The target is the bacterial Tol-pal system-associated acyl-CoA thioesterase.

Target sequence: MFLWPVRVYYEDTDSGGVVYHANYMKFMERARTEWLRSHGFEQDELARRDGVIFAVHRASLAFLRPARFNDRLQVSVCLAGHGAASLDFIQEVRPQAGAGTRGEGAGVYCRGEVGVACLDAATLRPRRIPPCLRKILRDR

Starting minibinder sequence: GNLVGRRLTQDFFDEDGRHFVRLTVTNLRTGRPASRIVQLPPNGAEEVTAPLEDVDGRTFEFLLRRIM

Backbone model:
């Protein structure tokens, strides 16, 4: 399971120190970017060499517990499925393993289902995931 | 805002060359949804803020961008 660490800064929070909900989407997007990088793929190179970009076409986030300033979090990335032109992720934002919590225990802050479409970089129309990426999908 | 106890769903779709998102906020305890369709600008990098009122009368603001 791929995990990406995130530290909550004041910039991520409202005036009460609670993470603003849109920032959970940003944390999840960073984690997906790093997941792809960990498999050897840079998105700028995918656009230039393979002519593809990725865009979210559906996202469903359940907000379960509030994360707060200075929390140490980890964001998971699980590829739960794929189609010819799509990737389906399940992601969770949780306390970082081994980090202390601010009295709220080890529960999940936010759980997400994120559908990502593979698009032609020039036309922005859906297109088939290129063979180099399909190789890592077969191993799942 | 405080969306604890809620699920936010964004479904992006195109119609007649225009870009849209269907926003749904669902109370996780009751399962009751409220939805709104918002047209997005043709520039996919431009961020848009849209309010959505859930079935309990609470208003949530959503930051939207077509391409991420």
């Amino acid at each position: 399971m791929f995990l990406w660490p995130v530290r909550v800064y004041y910039e991520d929070t409202d005036s009460g120190g609670v993470v603003y909900h849109a920032n959970y989407m940003k944390f999840m997007e960073r984690a997906r970017t790093e997941w792809l990088r960990s498999h050897g793929f840079e998105q700028d190179e995918l656009a230039r060499r393979d002519g593809v970009i990725f865009a979210v076409h559906r996202a469903s986030l359940a907000f379960l517990r509030p994360a707060r300033f200075n929390d140490r979090l980890q964001v998971s990335v699980c590829l739960a499925g794929h189609g010819a032109a799509s990737l389906d992720f399940i992601q969770e934002v949780r306390p970082q393993a081994g980090a202390g919590t601010r009295g709220e225990g080890a529960g999940v802050y936010c759980r997400g289902e994120v559908g990502v479409a593979c698009l032609d970089a020039a036309t922005l129309r859906p297109r088939r995931i290129p063979p180099c990426l399909r190789k890592i999908l077969r191993d799942r | 805002g405080n969306l604890v106890g809620r699920r936010l769903t964004q479904d992006f779709f195109d119609e007649d060359g225009r870009h849209f998102v269907r926003l749904t906020v669902t109370n996780l305890r009751t399962g009751r949804p409220a939805s709104r369709i918002v047209q997005l600008p043709p520039n996919g990098a431009e961020e848009v803020t849209a309010p959505l009122e859930d079935v309990d009368g609470r208003t949530f603001e959503f930051l939207l961008r077509r391409i991420m």

Every structure and every effect on binding described here is a computed prediction, not a measurement.

Q: What does I67L do in the binder's C-terminal loop?

A: Predicted affinity is essentially unchanged, so the starting design remains the template. Ile67 rests against target Leu124, whereas Leu67 only grazes target Glu29 and the stretch from Ile53 to Val56. Binder Met68 picks up packing with target Phe54, so one hydrophobic contact may be making up for another.

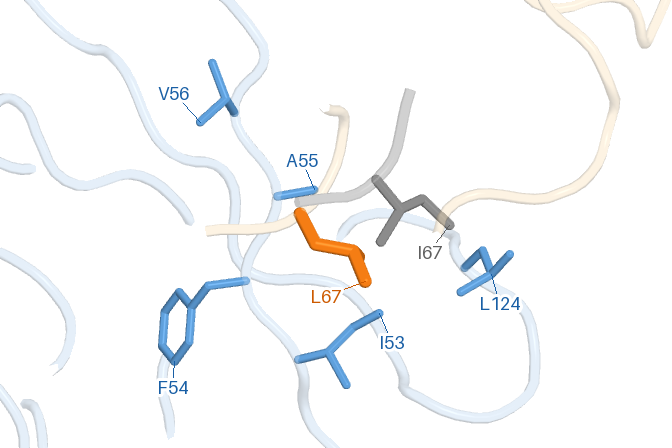
I67L, with the old side chain in gray, the new one in orange, and target Ile53 to Val56 and Leu124 in blue. In every panel, a dashed line is a polar contact in that particular model; the discussion ignores those that don't recur across predictions.

Q: How does G44P, in another binder loop, affect the design?

A: Predicted affinity rises, and this mutant becomes the template. Neither glycine nor proline makes steady contact with the target here. Elsewhere, binder Ile67 gains packing and a backbone hydrogen bond with target Val56, and at target His21, packing from binder Phe62 replaces a hydrogen bond from the backbone of binder Glu61. Proline restricts the backbone, so it may help indirectly by stiffening the loop.

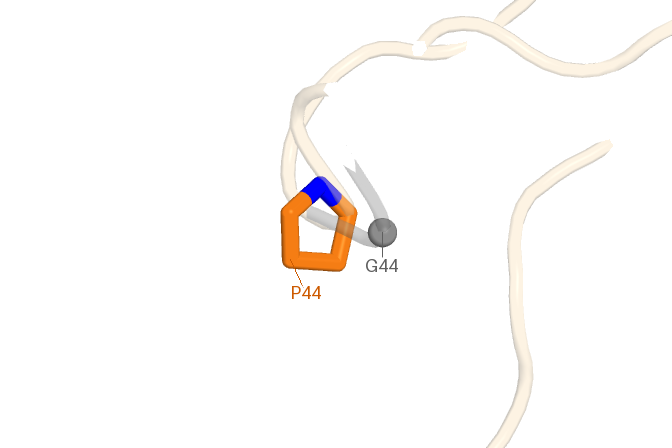
G44P, with no target residue near enough to be drawn.

Q: What about D11P, in the binder's first strand?

A: Predicted binding is far weaker. Asp11 forms a salt bridge with target Arg58, while Pro11 merely brushes target His57, and the binder sits in a different pose. Proline has neither a charge nor a backbone NH, so it probably both removes the ion pair and distorts a strand that pairs with the target's own.

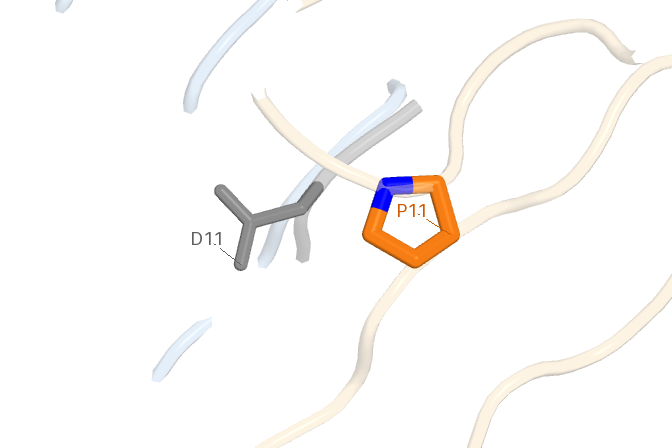
D11P, with the template overlaid on the mutant and no target residue close enough to show.

Q: How does F12V fare, one step along that strand?

A: It is inferior by the score. Phe12 lies against target Val56 and His57. Valine keeps the backbone hydrogen bond and packing with His57 but no longer reaches Val56, and binder Met68 comes away from target Ala55. The smaller side chain seems to cover too little of this surface.

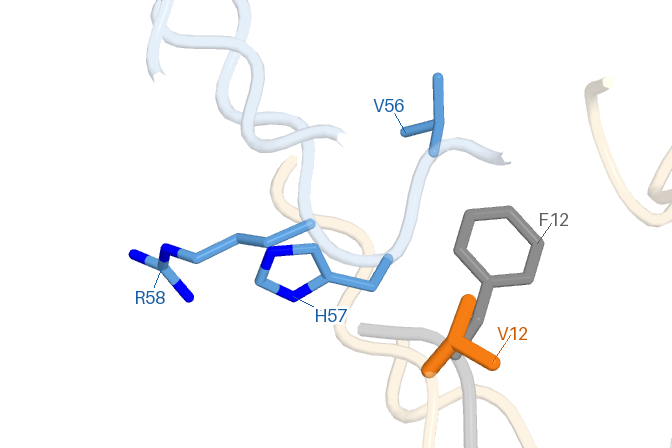
F12V beside target Val56, His57 and Arg58.

Q: What happens with R65Y, in a loop near the binder's C-terminus?

A: The mutation is computed to be unfavorable. Binder Arg65 makes a salt bridge with target Glu29, which tyrosine exchanges for a hydrogen bond and packing. Other contacts shift too: binder Pro44 meets target Leu124, while binder Ile67 lets go of target Val56. The cost could come from the lost charge or from this rearrangement.

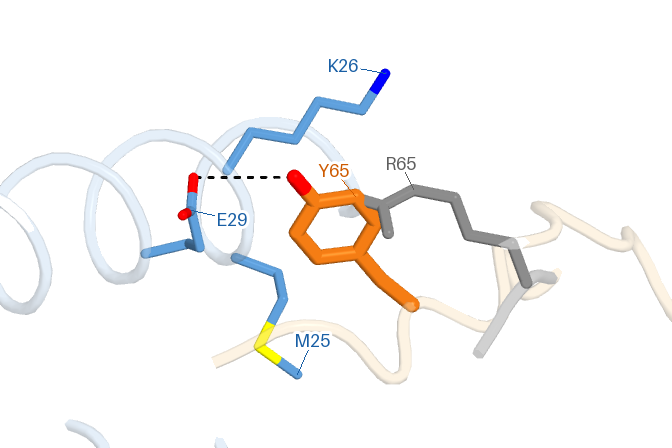
R65Y with target Met25, Lys26 and Glu29.

Q: What is the effect of Q10H, in the binder's first strand?

A: Predicted affinity falls. Histidine preserves glutamine's backbone hydrogen bond with target Ala59, so the local contacts do not explain the drop. The losses appear in the binder's tail, where Ile67 parts from target Val56 and Met68 from target Ala55.

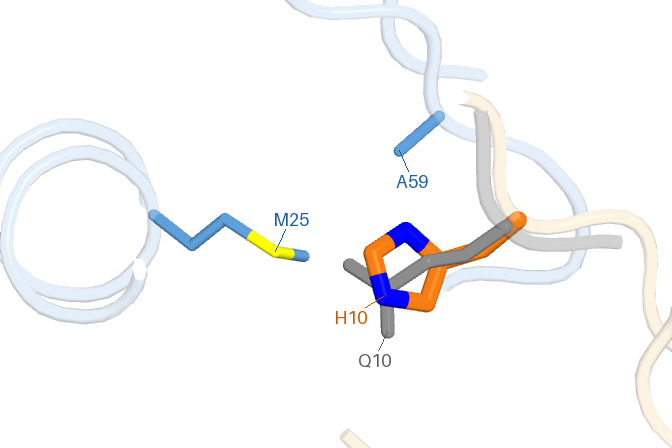
Q10H near target Met25 and Ala59.

Q: And Q10Y, with a larger ring at the same position?

A: Predicted binding is weaker than the template's. Tyr10 keeps the backbone bond and adds packing against target Met25 and Ala59, and binder Leu8 gains contact with target Phe63. However, the salt bridge to target Glu29 and the packing on target Ala55 disappear. Accommodating the ring may cost more elsewhere than it earns locally.

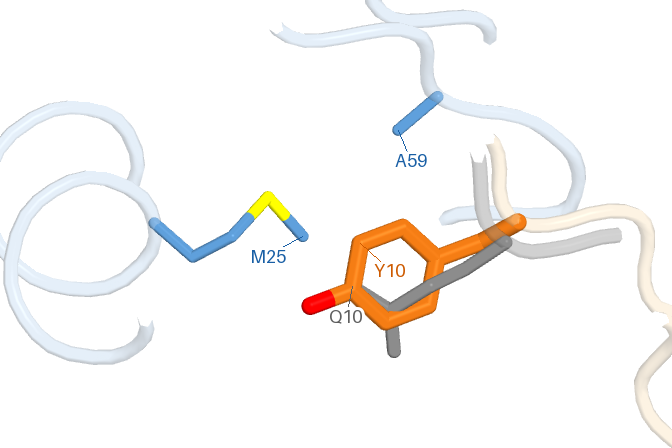
Q10Y alongside target Met25 and Ala59.

Q: How does Q10V, with a small branched side chain, compare?

A: It is also inferior by the score, and Gln10 stays. Valine generally suits strands, and the backbone bond to target Ala59 survives. Yet the binder loses side-chain contacts with target Val56, His21 and Glu29, while its Ile67 gains packing on target Ala55. Backbone pairing alone apparently does not account for the preference for glutamine.

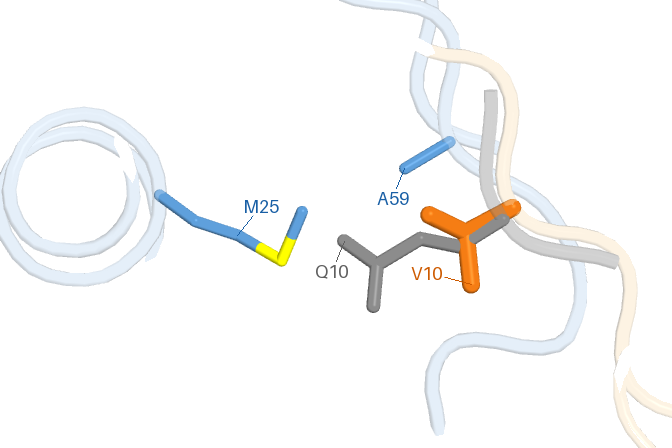
Q10V with target Met25 and Ala59.

Q: What does M68Q do at the very end of the binder?

A: Predicted affinity holds about level, and the template keeps Met68. Glutamine gives up methionine's packing against target Ala55 but retains the hydrogen bond from its backbone to target Arg32. That suggests the packing of this terminal side chain contributes little.

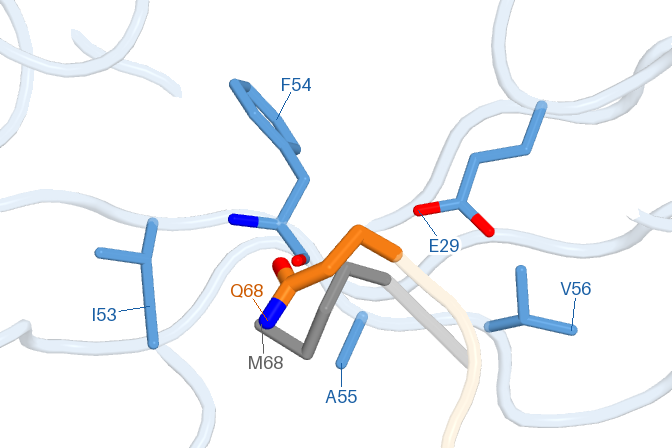
M68Q near target Glu29 and Ile53 to Val56.

Q: What comes of F12T, which puts a small polar residue in the first strand?

A: It is computed to be unfavorable. Thr12 keeps the contacts with target His57 and adds a hydrogen bond to that residue's backbone. But target Val56 loses touch with both this position and binder Ile67. As with valine, a short side chain seems a poor substitute for the ring, even with an extra polar bond.

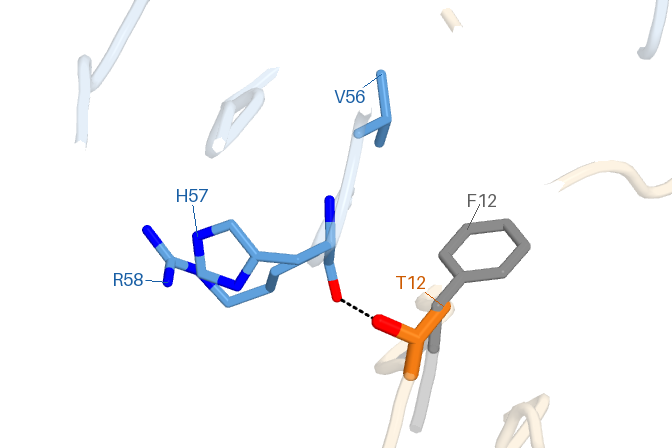
F12T next to target Val56, His57 and Arg58.

Q: How does the design respond to R7F, earlier in the same strand?

A: Predicted affinity falls sharply. Arg7 hydrogen-bonds to target Ser60 and lies along target Leu61 and Ala62. With phenylalanine, the binder cannot be placed reliably, so its new contacts are unknown. A rigid, nonpolar ring presumably cannot reproduce arginine's flexible reach and polar tip.

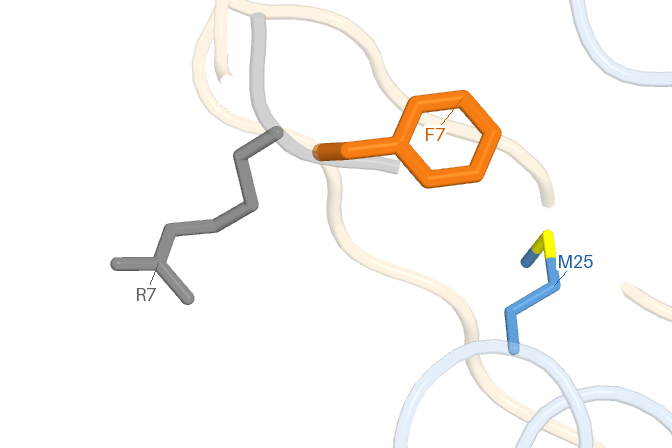
R7F, with the template overlaid on the mutant and target Met25 drawn.

Q: What does F12W do in the first strand?

A: Predicted binding is stronger, and the template now carries G44P/F12W. Trp12 keeps phenylalanine's contacts with target Val56 and His57 and extends its packing to Arg58. Binder Ile67 moves from target Val56 to Ala55, and the salt bridge to target Glu29 is lost. Taken with the valine and threonine mutants, this suggests the site favors a broad aromatic surface.

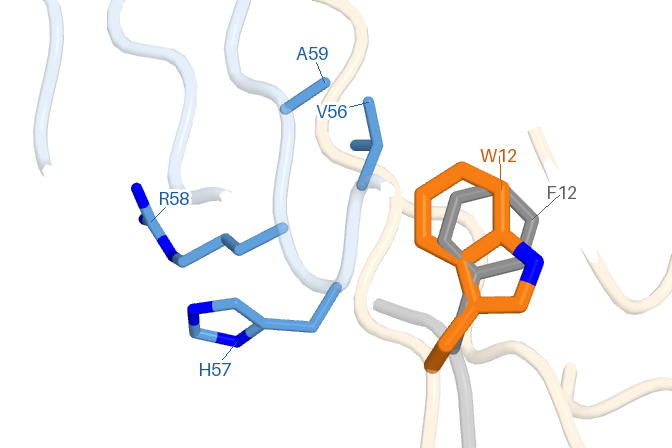
F12W with target Val56, His57, Arg58 and Ala59.

Q: What about E61S, in the binder's fifth strand?

A: It is computed to be neutral and is not carried forward. Glutamate and serine both only skim target His21, so the length and charge of this side chain appear to matter little.

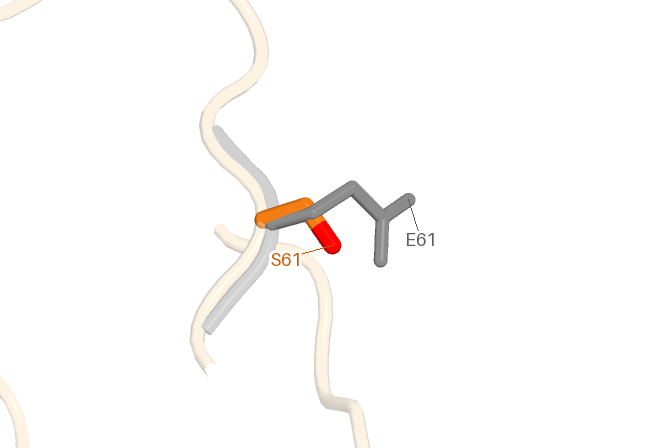
E61S, with no target residue close enough to appear.

Q: How does L3A fare in the binder's N-terminal loop?

A: Predicted binding is about the same, and Leu3 stays. Alanine still nestles against target His21 and Phe63. Binder Leu8 and Gln10 gain packing, while Trp12 slips off target Val56 and Arg58, and binder Phe62 off target His21. These shifts may cancel out, and they caution against resting tryptophan's advantage on any single contact.

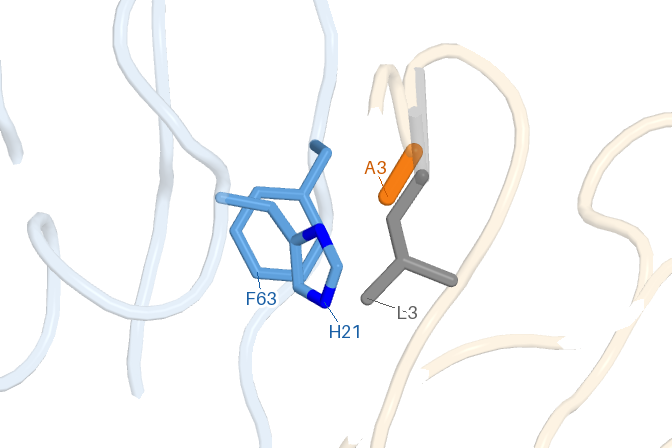
L3A beside target His21 and Phe63.

Q: What is the effect of V48Q, in the binder's fourth strand?

A: Predicted affinity falls. Neither residue has a lasting contact with the target, so there is no direct explanation at the interface. Binder Val4 and Leu8 gain packing while Phe62 and Ile67 lose it. Replacing a hydrophobic, strand-favoring valine may unsettle the binder's own sheet.

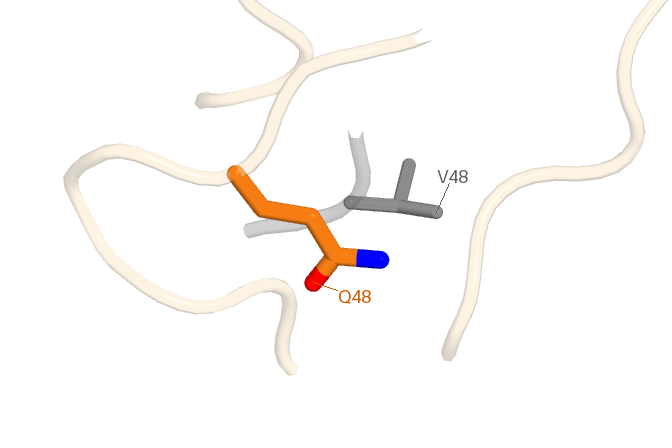
V48Q, with the template superimposed on the mutant and no target residue within drawing range.

Q: What happens when L8K places a charge in the first strand?

A: The mutant is far inferior by the score. Leu8 pairs through its backbone with target Leu61, whereas Lys8 holds no steady contact and the binder adopts another pose. Leucine lies against target Phe63 in several of the models, so this spot may be too hydrophobic for a charged amine.

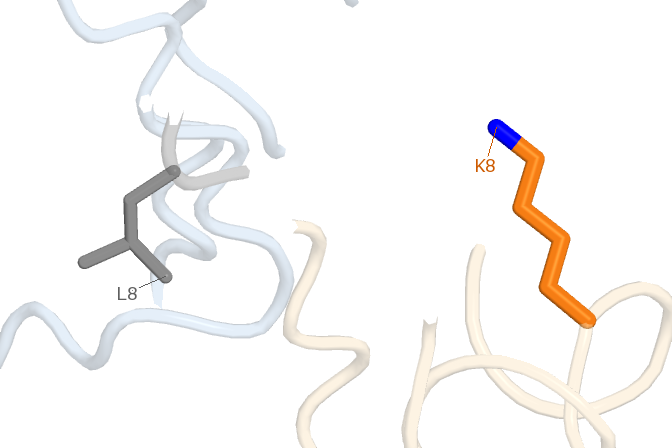
L8K, with the template laid over the mutant and no target residue near enough to show.

Q: How does R7D, a charge reversal in that strand, turn out?

A: Predicted binding is much weaker. Asp7 makes only glancing contact with target Ser60, Leu61 and Ala62, where arginine supplies a hydrogen bond and packing. Binder Ile67 also leaves target Ala55. Together with R7F, this suggests the position needs both length and a polar end, and perhaps the positive charge itself.

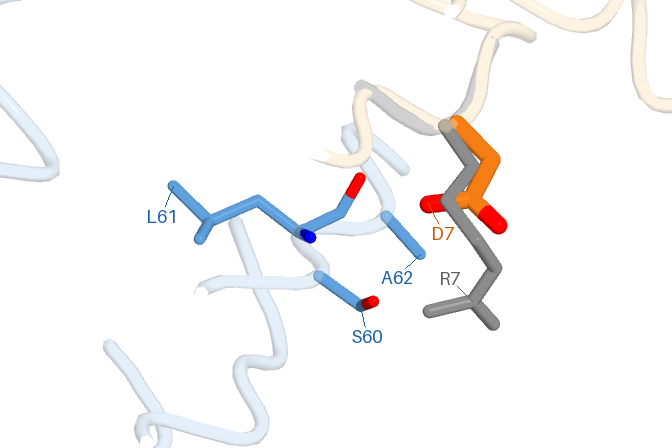
R7D alongside target Ser60, Leu61 and Ala62.

Q: What does D11H do, further along the strand?

A: It is computed to be unfavorable, so Asp11 stays. Aspartate packs against target Arg58 and pairs with its charge, while the mostly neutral histidine scarcely meets target His57 or Arg58. Binder Ile67 regains packing on target Val56, but that apparently cannot replace the salt bridge. Proline's larger penalty would fit an added cost to the backbone.

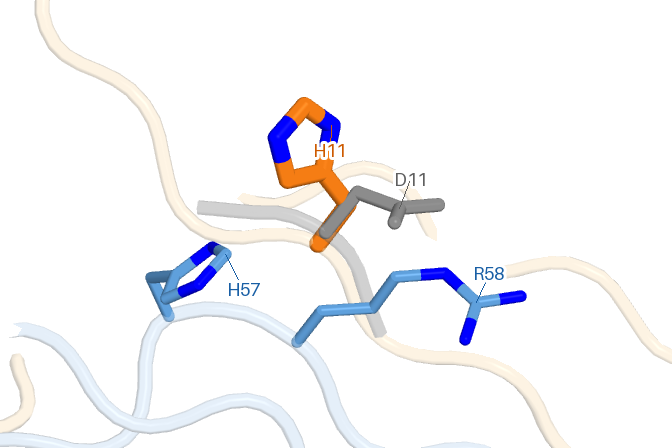
D11H near target His57 and Arg58.

The best design of the series is G44P/F12W, which is far superior to the start by the score and has a confidently predicted interface.

Its sequence: GNLVGRRLTQDWFDEDGRHFVRLTVTNLRTGRPASRIVQLPPNPAEEVTAPLEDVDGRTFEFLLRRIM

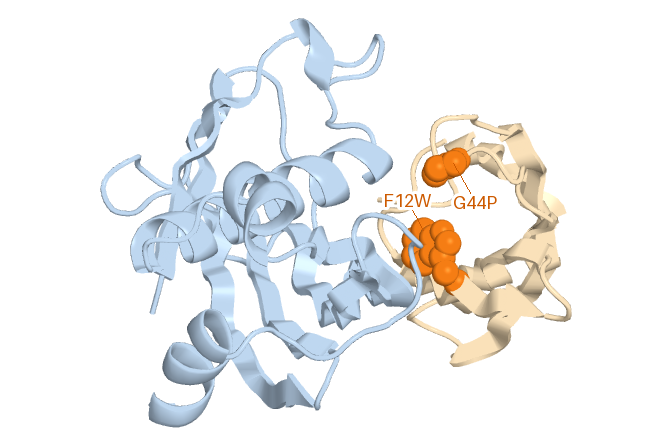
The whole final complex, with the target in pale blue, the binder in pale orange, and the G44P/F12W side chains as orange spheres.

The predictions favor a binder whose first strand, residues 5 to 12, pairs backbone to backbone with the target strand from His57 to Phe63. Along it, they prefer a long, polar arginine at 7 for target Ser60 to Ala62, a hydrophobic leucine at 8, an acidic aspartate at 11 for target Arg58, and a large aromatic at 12, where tryptophan is the best of those tried. Binder Thr9 hydrogen-bonds to target Ser60 but is untested, and glutamine is preferred at 10 for reasons the contacts leave unclear.

Away from that strand, the predictions favor proline at binder position 44 and valine at 48, possibly because they support the fold, and they tolerate the mutations tried at 3, 61, 67 and 68. They disfavor small side chains at 12, histidine at 11 and tyrosine at 65. Above all, they argue against proline at 11, lysine at 8, and phenylalanine or aspartate at 7.